Substitutions in a nanobody against the RimM PRC barrel domain

A proline at the end of a strand, with leucines and valines around it, marked the binding site on this target, the PRC barrel domain of ribosome maturation factor RimM from Lacticaseibacillus paracasei. Every complex here was modelled and every outcome predicted from those models, with nothing measured.

Target sequence: EGSYYYKDIIGLTVIDEQGQTLGKVNEILSPGPNDVWVIPRSGKSDILLPFLKSVVQSIDLDQKVAHVIVPEGL

Starting nanobody: QLQLQESGPGLVKPSETLSLTCTVSGGPVISITHLSGWIRQPPGKGLEWIGDILYADTTFYNPSLENRVTISVDTSKNQFSLKLSSVTAADTAVYYCARRRYVGRGQLGIDVRGQGTLVTVSS

Numbering runs sequentially along each chain, without an antibody scheme. At the start, the binder's CDR1 lay along target residues Ser45 to Leu48, CDR2 covered target Pro50 and its surroundings, and CDR3 reached target Glu27, Leu29 and Val38. Each candidate was built on and compared with the reference, meaning the best design so far.

1. T58Y replaced a CDR2 threonine that rested on target Pro50. Predicted binding was essentially unchanged, and the starting design remained the reference. The tyrosine kept Pro50, reached target Leu52 and Val55, and hydrogen bonded to target Ser54. Binder Leu54 meanwhile lost target Val36, so gains and losses may have cancelled.

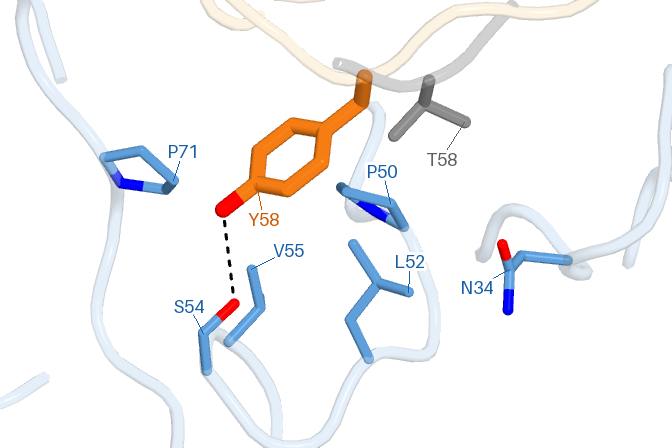
T58Y near target Pro50, Leu52, Ser54 and Val55, with the old side chain gray, the new one orange and target residues blue. Only one of the repeated predictions is pictured each time, with dashes for its possible hydrogen bonds; a bond that most other predictions lack is treated as absent in the text.

2. I30S+I32S made two CDR1 positions small and polar. Ile30 had grazed target Glu72, while Ile32 lay against target Ile47, Val70 and Leu74 and shared a backbone hydrogen bond with target Leu48. The candidate was about level by the score and was not kept. Ser32 retained the backbone bond and hydrogen bonded to Glu72, which perhaps offset the lost hydrophobic packing. Ser30 made no lasting contact.

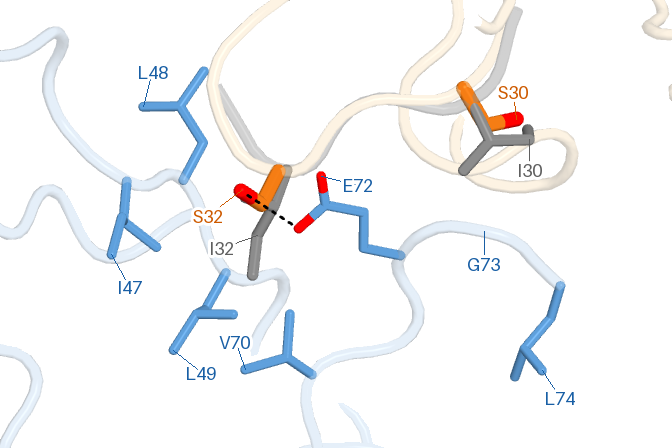
I30S+I32S with target Ile47, Leu48, Val70, Glu72 and Leu74.

3. Y55M+Y102N exchanged two tyrosines. Tyr55 in CDR2 had touched target Pro50 and Pro71 and bonded to the target Leu48 backbone; Tyr102 in CDR3 had covered target Leu29 and Val38 and hydrogen bonded to target Glu27. Predicted binding was reduced. Met55 still met both prolines, but Asn102 made only a hydrogen bond to target Asp46, and binder Leu35 lost Leu48. Uncovering the strands under CDR3 was a plausible cost, though either substitution could have contributed.

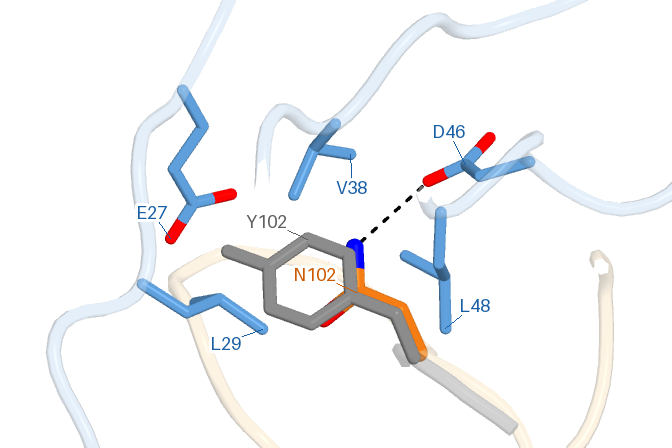
Y102N with target Glu27, Leu29, Val38 and Asp46.

4. I30R put a positive charge in CDR1, where isoleucine had only brushed target Glu72. It was predicted to stabilize the complex and became the reference. The contacts did not explain this: Arg30 merely skimmed target Leu74, and binder Tyr55 and Gly106 lost their hydrogen bonds to the target. Attraction to this acidic domain was possible, but no salt bridge appeared.

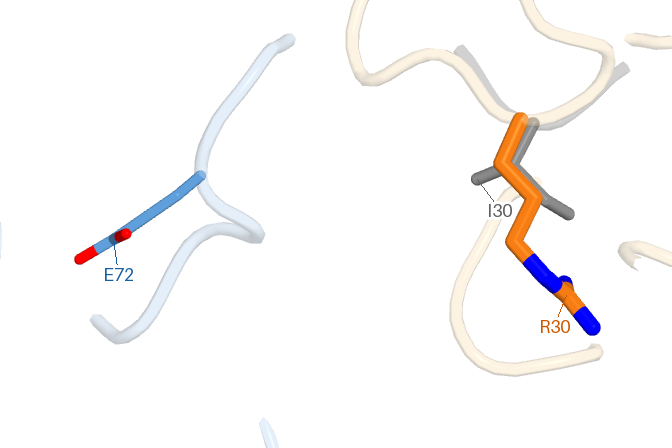
I30R beside target Glu72.

5. I32M+Y55F altered CDR1 and CDR2 together. Ile32 had contacted target Ile47, Val70 and Leu74, and Tyr55 now sat against target Leu49, Pro50 and Pro71. Predicted binding improved, and both substitutions were carried forward. Met32 kept Ile47, Val70 and the backbone bond to target Leu48, while Phe55 added target Val55 and Val70. Dropping a hydroxyl that no longer bonded to the target may have let the ring settle into this hydrophobic pocket, although neither substitution was tested alone.

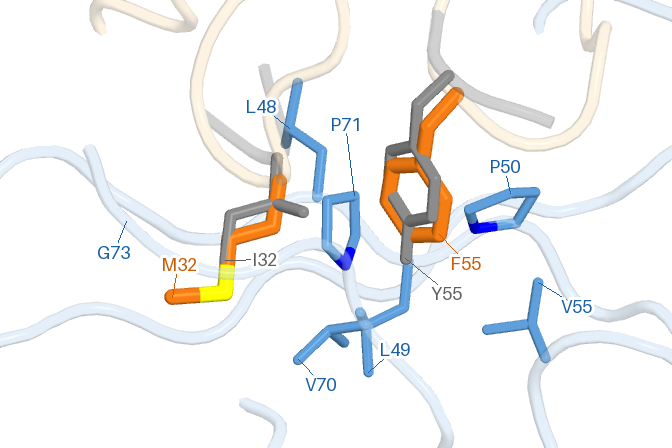
I32M+Y55F among target Leu49, Pro50, Val55, Val70 and Pro71.

6. H34Y+T58Y placed tyrosines at CDR1 His34, which had slight contact with target Ser45, and at Thr58, which touched target Pro50. The pair was inferior by the score. Tyr34 hydrogen bonded to Ser45, and Tyr58 spread over target Pro33, Asn34, Val36, Pro50 and Leu52, bonding to the Asn34 backbone. However, binder Phe55 lost target Val70 and binder Phe60 lost Val36, so the new contacts may have come at the expense of existing packing.

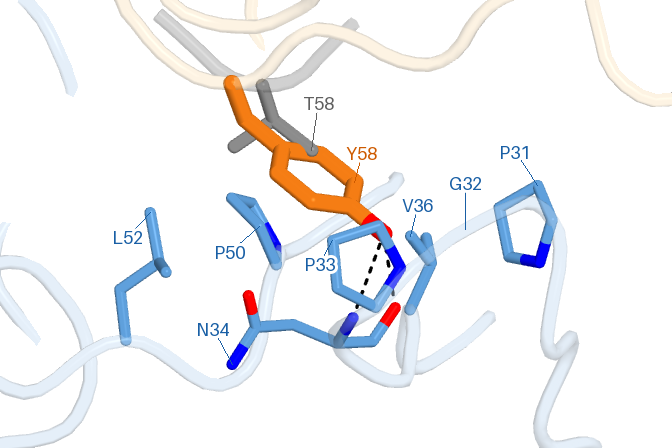
T58Y with target Pro33, Asn34, Val36, Pro50 and Leu52.

7. S36W+T58Y combined the same substitution over target Pro50 with a tryptophan at CDR1 Ser36, which had no stable contact with the target. It was predicted to destabilize the complex. Tyr58 again reached target Pro33 and Asn34, whereas Trp36 stayed out of the interface. Binder Phe55, Phe60 and Tyr102 all lost some packing, possibly because the bulky indole disturbed the nanobody's own structure.

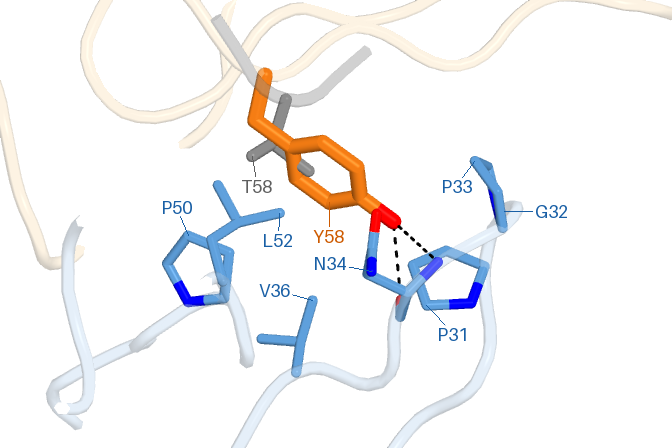
T58Y beside target Pro33, Asn34, Val36 and Pro50.

8. T58L tried an aliphatic side chain in place of the threonine on target Pro50. Predicted binding was sharply reduced. Leu58 touched Pro50 and target Asn34, while binder Leu35 lost target Leu48 and binder Phe55 lost target Val70. Leucine lacks the hydroxyl of threonine and tyrosine and may have suited this partly polar spot poorly, though the size of the drop was hard to read from the contacts.

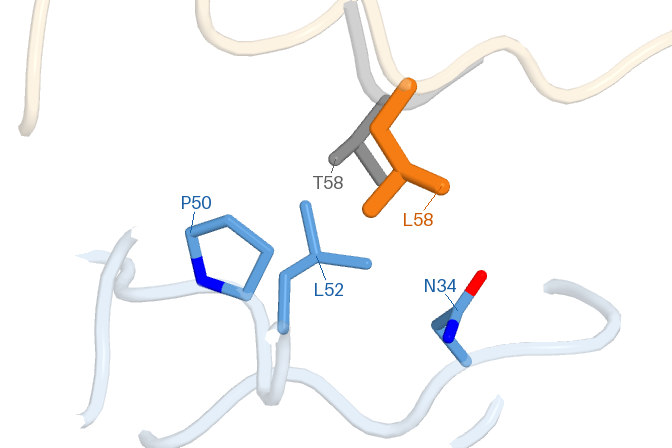
T58L with target Asn34, Pro50 and Leu52.

9. L108F enlarged a CDR3 leucine that had no consistent contact with the target. The candidate was inferior by the score. Phe108 did reach target Leu29 and Leu48, but binder Phe55 slipped off target Val70. Binder Tyr102 already covered both leucines, so another ring there may have crowded the interface.

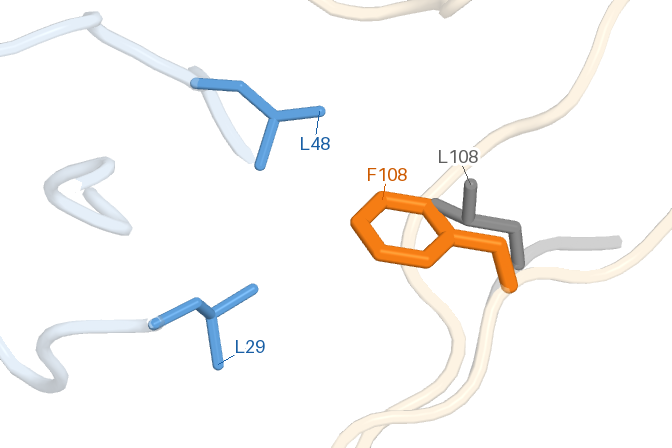
L108F with target Leu29 and Leu48.

10. T33R+R99F changed CDR1 Thr33, which lay against target Ser45 and Ile47, and CDR3 Arg99, which had no lasting target contact. The pair was predicted to destabilize the complex severely. No reliable binding arrangement emerged, leaving no contacts to interpret. Arginine may have been too long for position 33, or Arg99 may have supported the binder's loops.

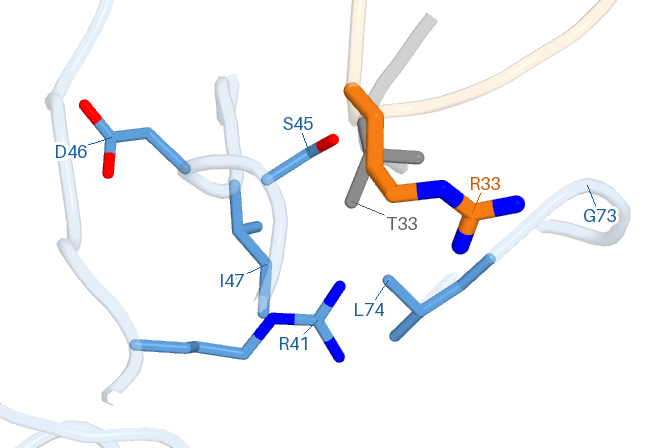
T33R with target Arg41, Ser45, Asp46 and Ile47.

11. T58Y+Y102K replaced the threonine on target Pro50 and the CDR3 tyrosine spanning target Glu27, Leu29, Val38 and Leu48. The result was far inferior by the score. Tyr58 bonded to the target Asn34 backbone, and Lys102 formed salt bridges with target Glu27 and Asp46, but neither Lys102 nor binder Leu35 held Leu48. Together with candidate 3, this suggested that polar contacts, even exposed charge pairs, were a poor trade for the aromatic ring.

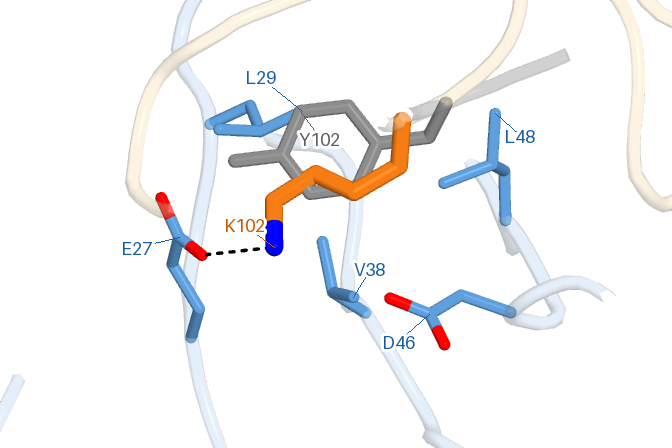
Y102K with target Glu27, Leu29, Val38, Asp46 and Leu48.

12. R30I+T58Y returned Arg30, by then resting on target Pro71, to isoleucine and again replaced the threonine on target Pro50. Predicted binding improved, making this the new reference. Ile30 hardly touched Pro71. Tyr58 contacted target Pro31, Pro33, Asn34, Val36, Pro50 and Leu52 and hydrogen bonded to the backbones of target Gly32 and Asn34. This fuller fit against the loop may explain the gain, but the reversion could have contributed, and T58Y alone had been neutral in the starting design.

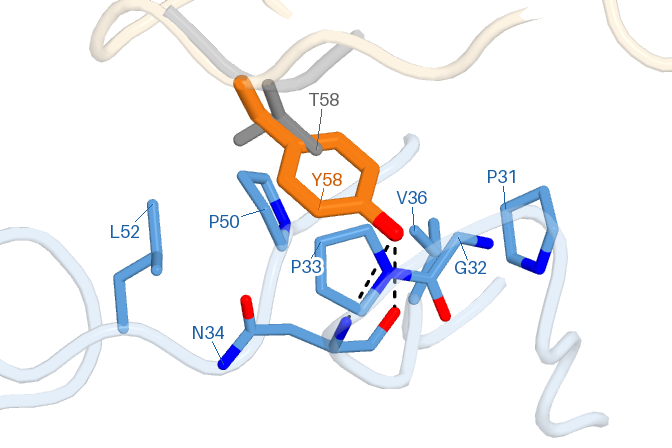
T58Y with target Pro31, Gly32, Pro33, Asn34 and Pro50.

13. F55V+F60L shrank two CDR2 aromatics. Phe55 had filled the pocket of target Leu49, Pro50, Val55, Val70 and Pro71, and Phe60 had leaned on target Pro31. Predicted binding fell steeply. The binder shifted, its new valine scarcely reached the target, and its Tyr58 lost target Pro31 and Gly32. Leu60 added target Asn34 and Val36, which apparently could not make up for the vacated pocket.

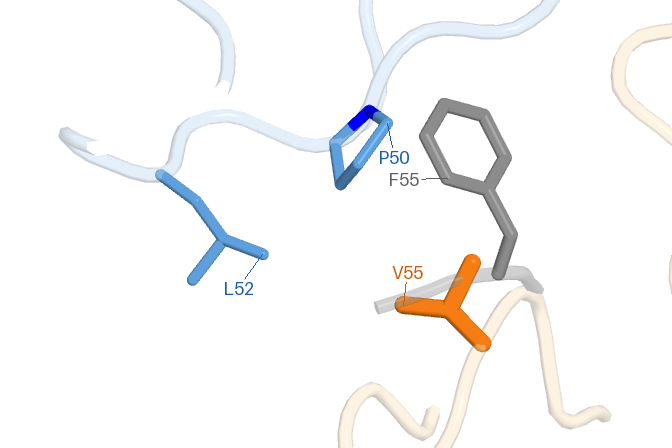
F55V near target Pro50 and Leu52, with the old binder laid onto the new pose.

14. T33I+A56F added hydrophobic bulk at CDR1 Thr33, which touched target Ser45, Asp46 and Ile47, and at CDR2 Ala56, which grazed target Leu52, Ser54 and Val55. It was predicted to destabilize the complex strongly. Ile33 lost Asp46, and Phe56 found no steady partner. Isoleucine may have suited that polar edge poorly, or the added ring may have had nowhere to fit.

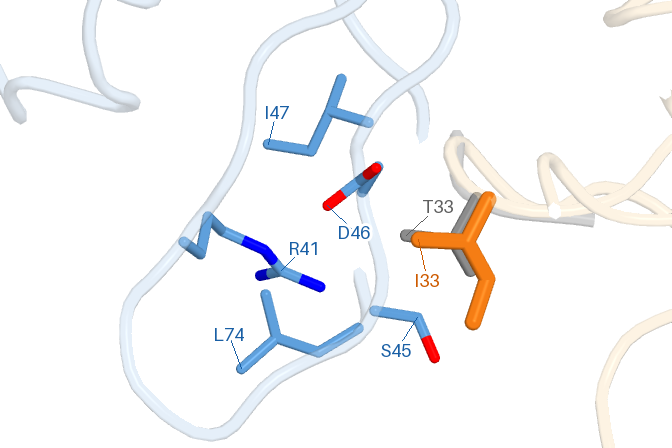
T33I with target Ser45, Asp46 and Ile47.

15. A56Q changed only the alanine at the fringe of target Leu52, Ser54 and Val55. The candidate was far inferior by the score. Gln56 made no stable contact, and neighbouring binder Phe55 lost target Leu49, Val55 and Val70. The likely inference was that a longer side chain at 56 kept the phenylalanine from seating fully.

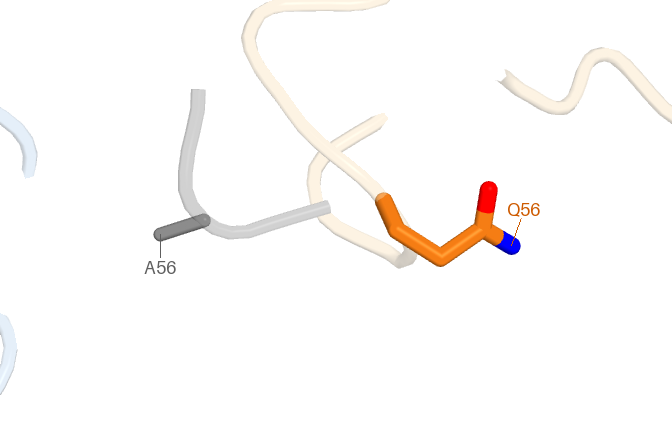
A56Q with the old binder laid onto the new pose and no target residue close enough to be drawn.

16. L35Y+T59A replaced CDR1 Leu35, which lay on target Leu48, and CDR2 Thr59, which skimmed target Pro33. Predicted binding was reduced. Tyr35 still met Leu48, Ala59 had no steady contact, and the rest of the interface held, so the contacts offered little explanation.

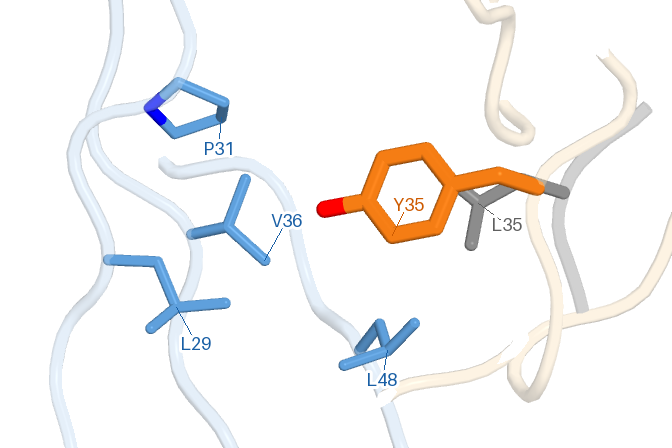
L35Y with target Leu29, Pro31, Val36 and Leu48.

17. F60L+R101S shortened CDR2 Phe60, on target Pro31, and CDR3 Arg101, in marginal contact with target Ser45. The pair was predicted to destabilize the complex greatly. Leu60 kept Pro31 and Ser101 made no lasting contact, while binder Tyr58 lost Pro31 and its bond to target Gly32, as in candidate 13. Phe60 may have braced the tyrosine, though removing a positive charge near an acidic target could also have mattered.

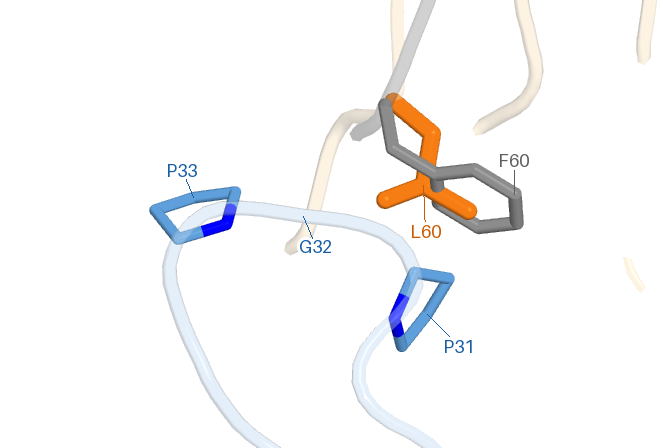
F60L with target Pro31, Gly32 and Pro33.

18. F55V+A56W moved the aromatic bulk one position along CDR2, from Phe55 in the hydrophobic pocket to Ala56 at its rim. Predicted binding was greatly reduced. Trp56 took over target Leu49, Pro50, Val55, Val70 and Pro71, while the new valine touched only Pro71. Binder Tyr58 lost target Pro31 and Gly32, and binder Tyr102 lost target Leu48, suggesting that filling the pocket from next door strained the rest of the interface.

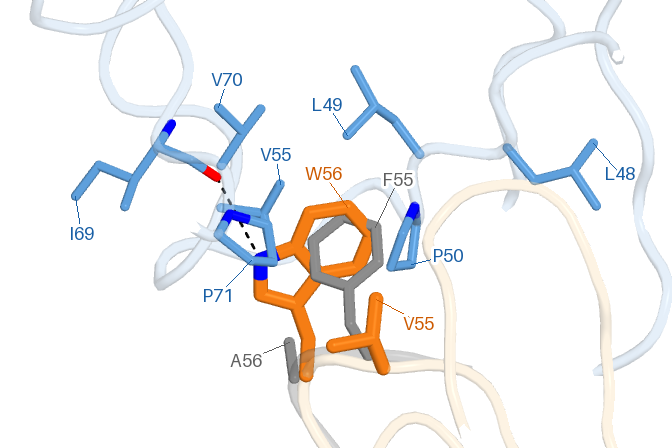
F55V+A56W among target Leu49, Pro50, Val55, Val70 and Pro71.

The best design was candidate 12, which differed from the start by I32M+Y55F+T58Y. It was far superior to the starting nanobody by the score, and its interface was predicted with confidence.

Final sequence: QLQLQESGPGLVKPSETLSLTCTVSGGPVISMTHLSGWIRQPPGKGLEWIGDILFADYTFYNPSLENRVTISVDTSKNQFSLKLSSVTAADTAVYYCARRRYVGRGQLGIDVRGQGTLVTVSS

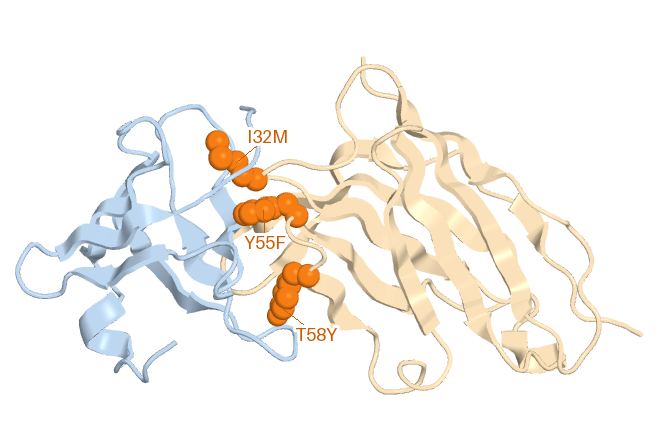
The whole final complex, with the target pale blue, the binder pale orange and the side chains that differ from the start as orange spheres.

For this target, the predictions favored an interface built on aromatic side chains at binder positions 55, 58 and 102. Phenylalanine at 55 filled the hydrophobic pocket around target Pro50 and Val70. Tyrosine at 58 lay between Pro50 and the target loop from Pro31 to Asn34, bonding to its backbone, although its value depended on the accompanying residues. Tyrosine at 102 covered target Leu29, Val38 and Leu48 while hydrogen bonding to target Glu27.

Around these, the favored binder paired the backbone of its Met32 with target Leu48, laid that side chain on target Ile47, Val70 and Pro71, and kept its own Thr33, Leu35, Leu54, Ala56 and Phe60. The predictions argued against enlarging position 56 or placing leucine at 58 or phenylalanine at 108, each tested alone. They also disfavored removing the rings at 55, 60 and 102, though that evidence came from paired substitutions. Extra contacts, salt bridges included, often failed to improve predicted binding when existing packing loosened.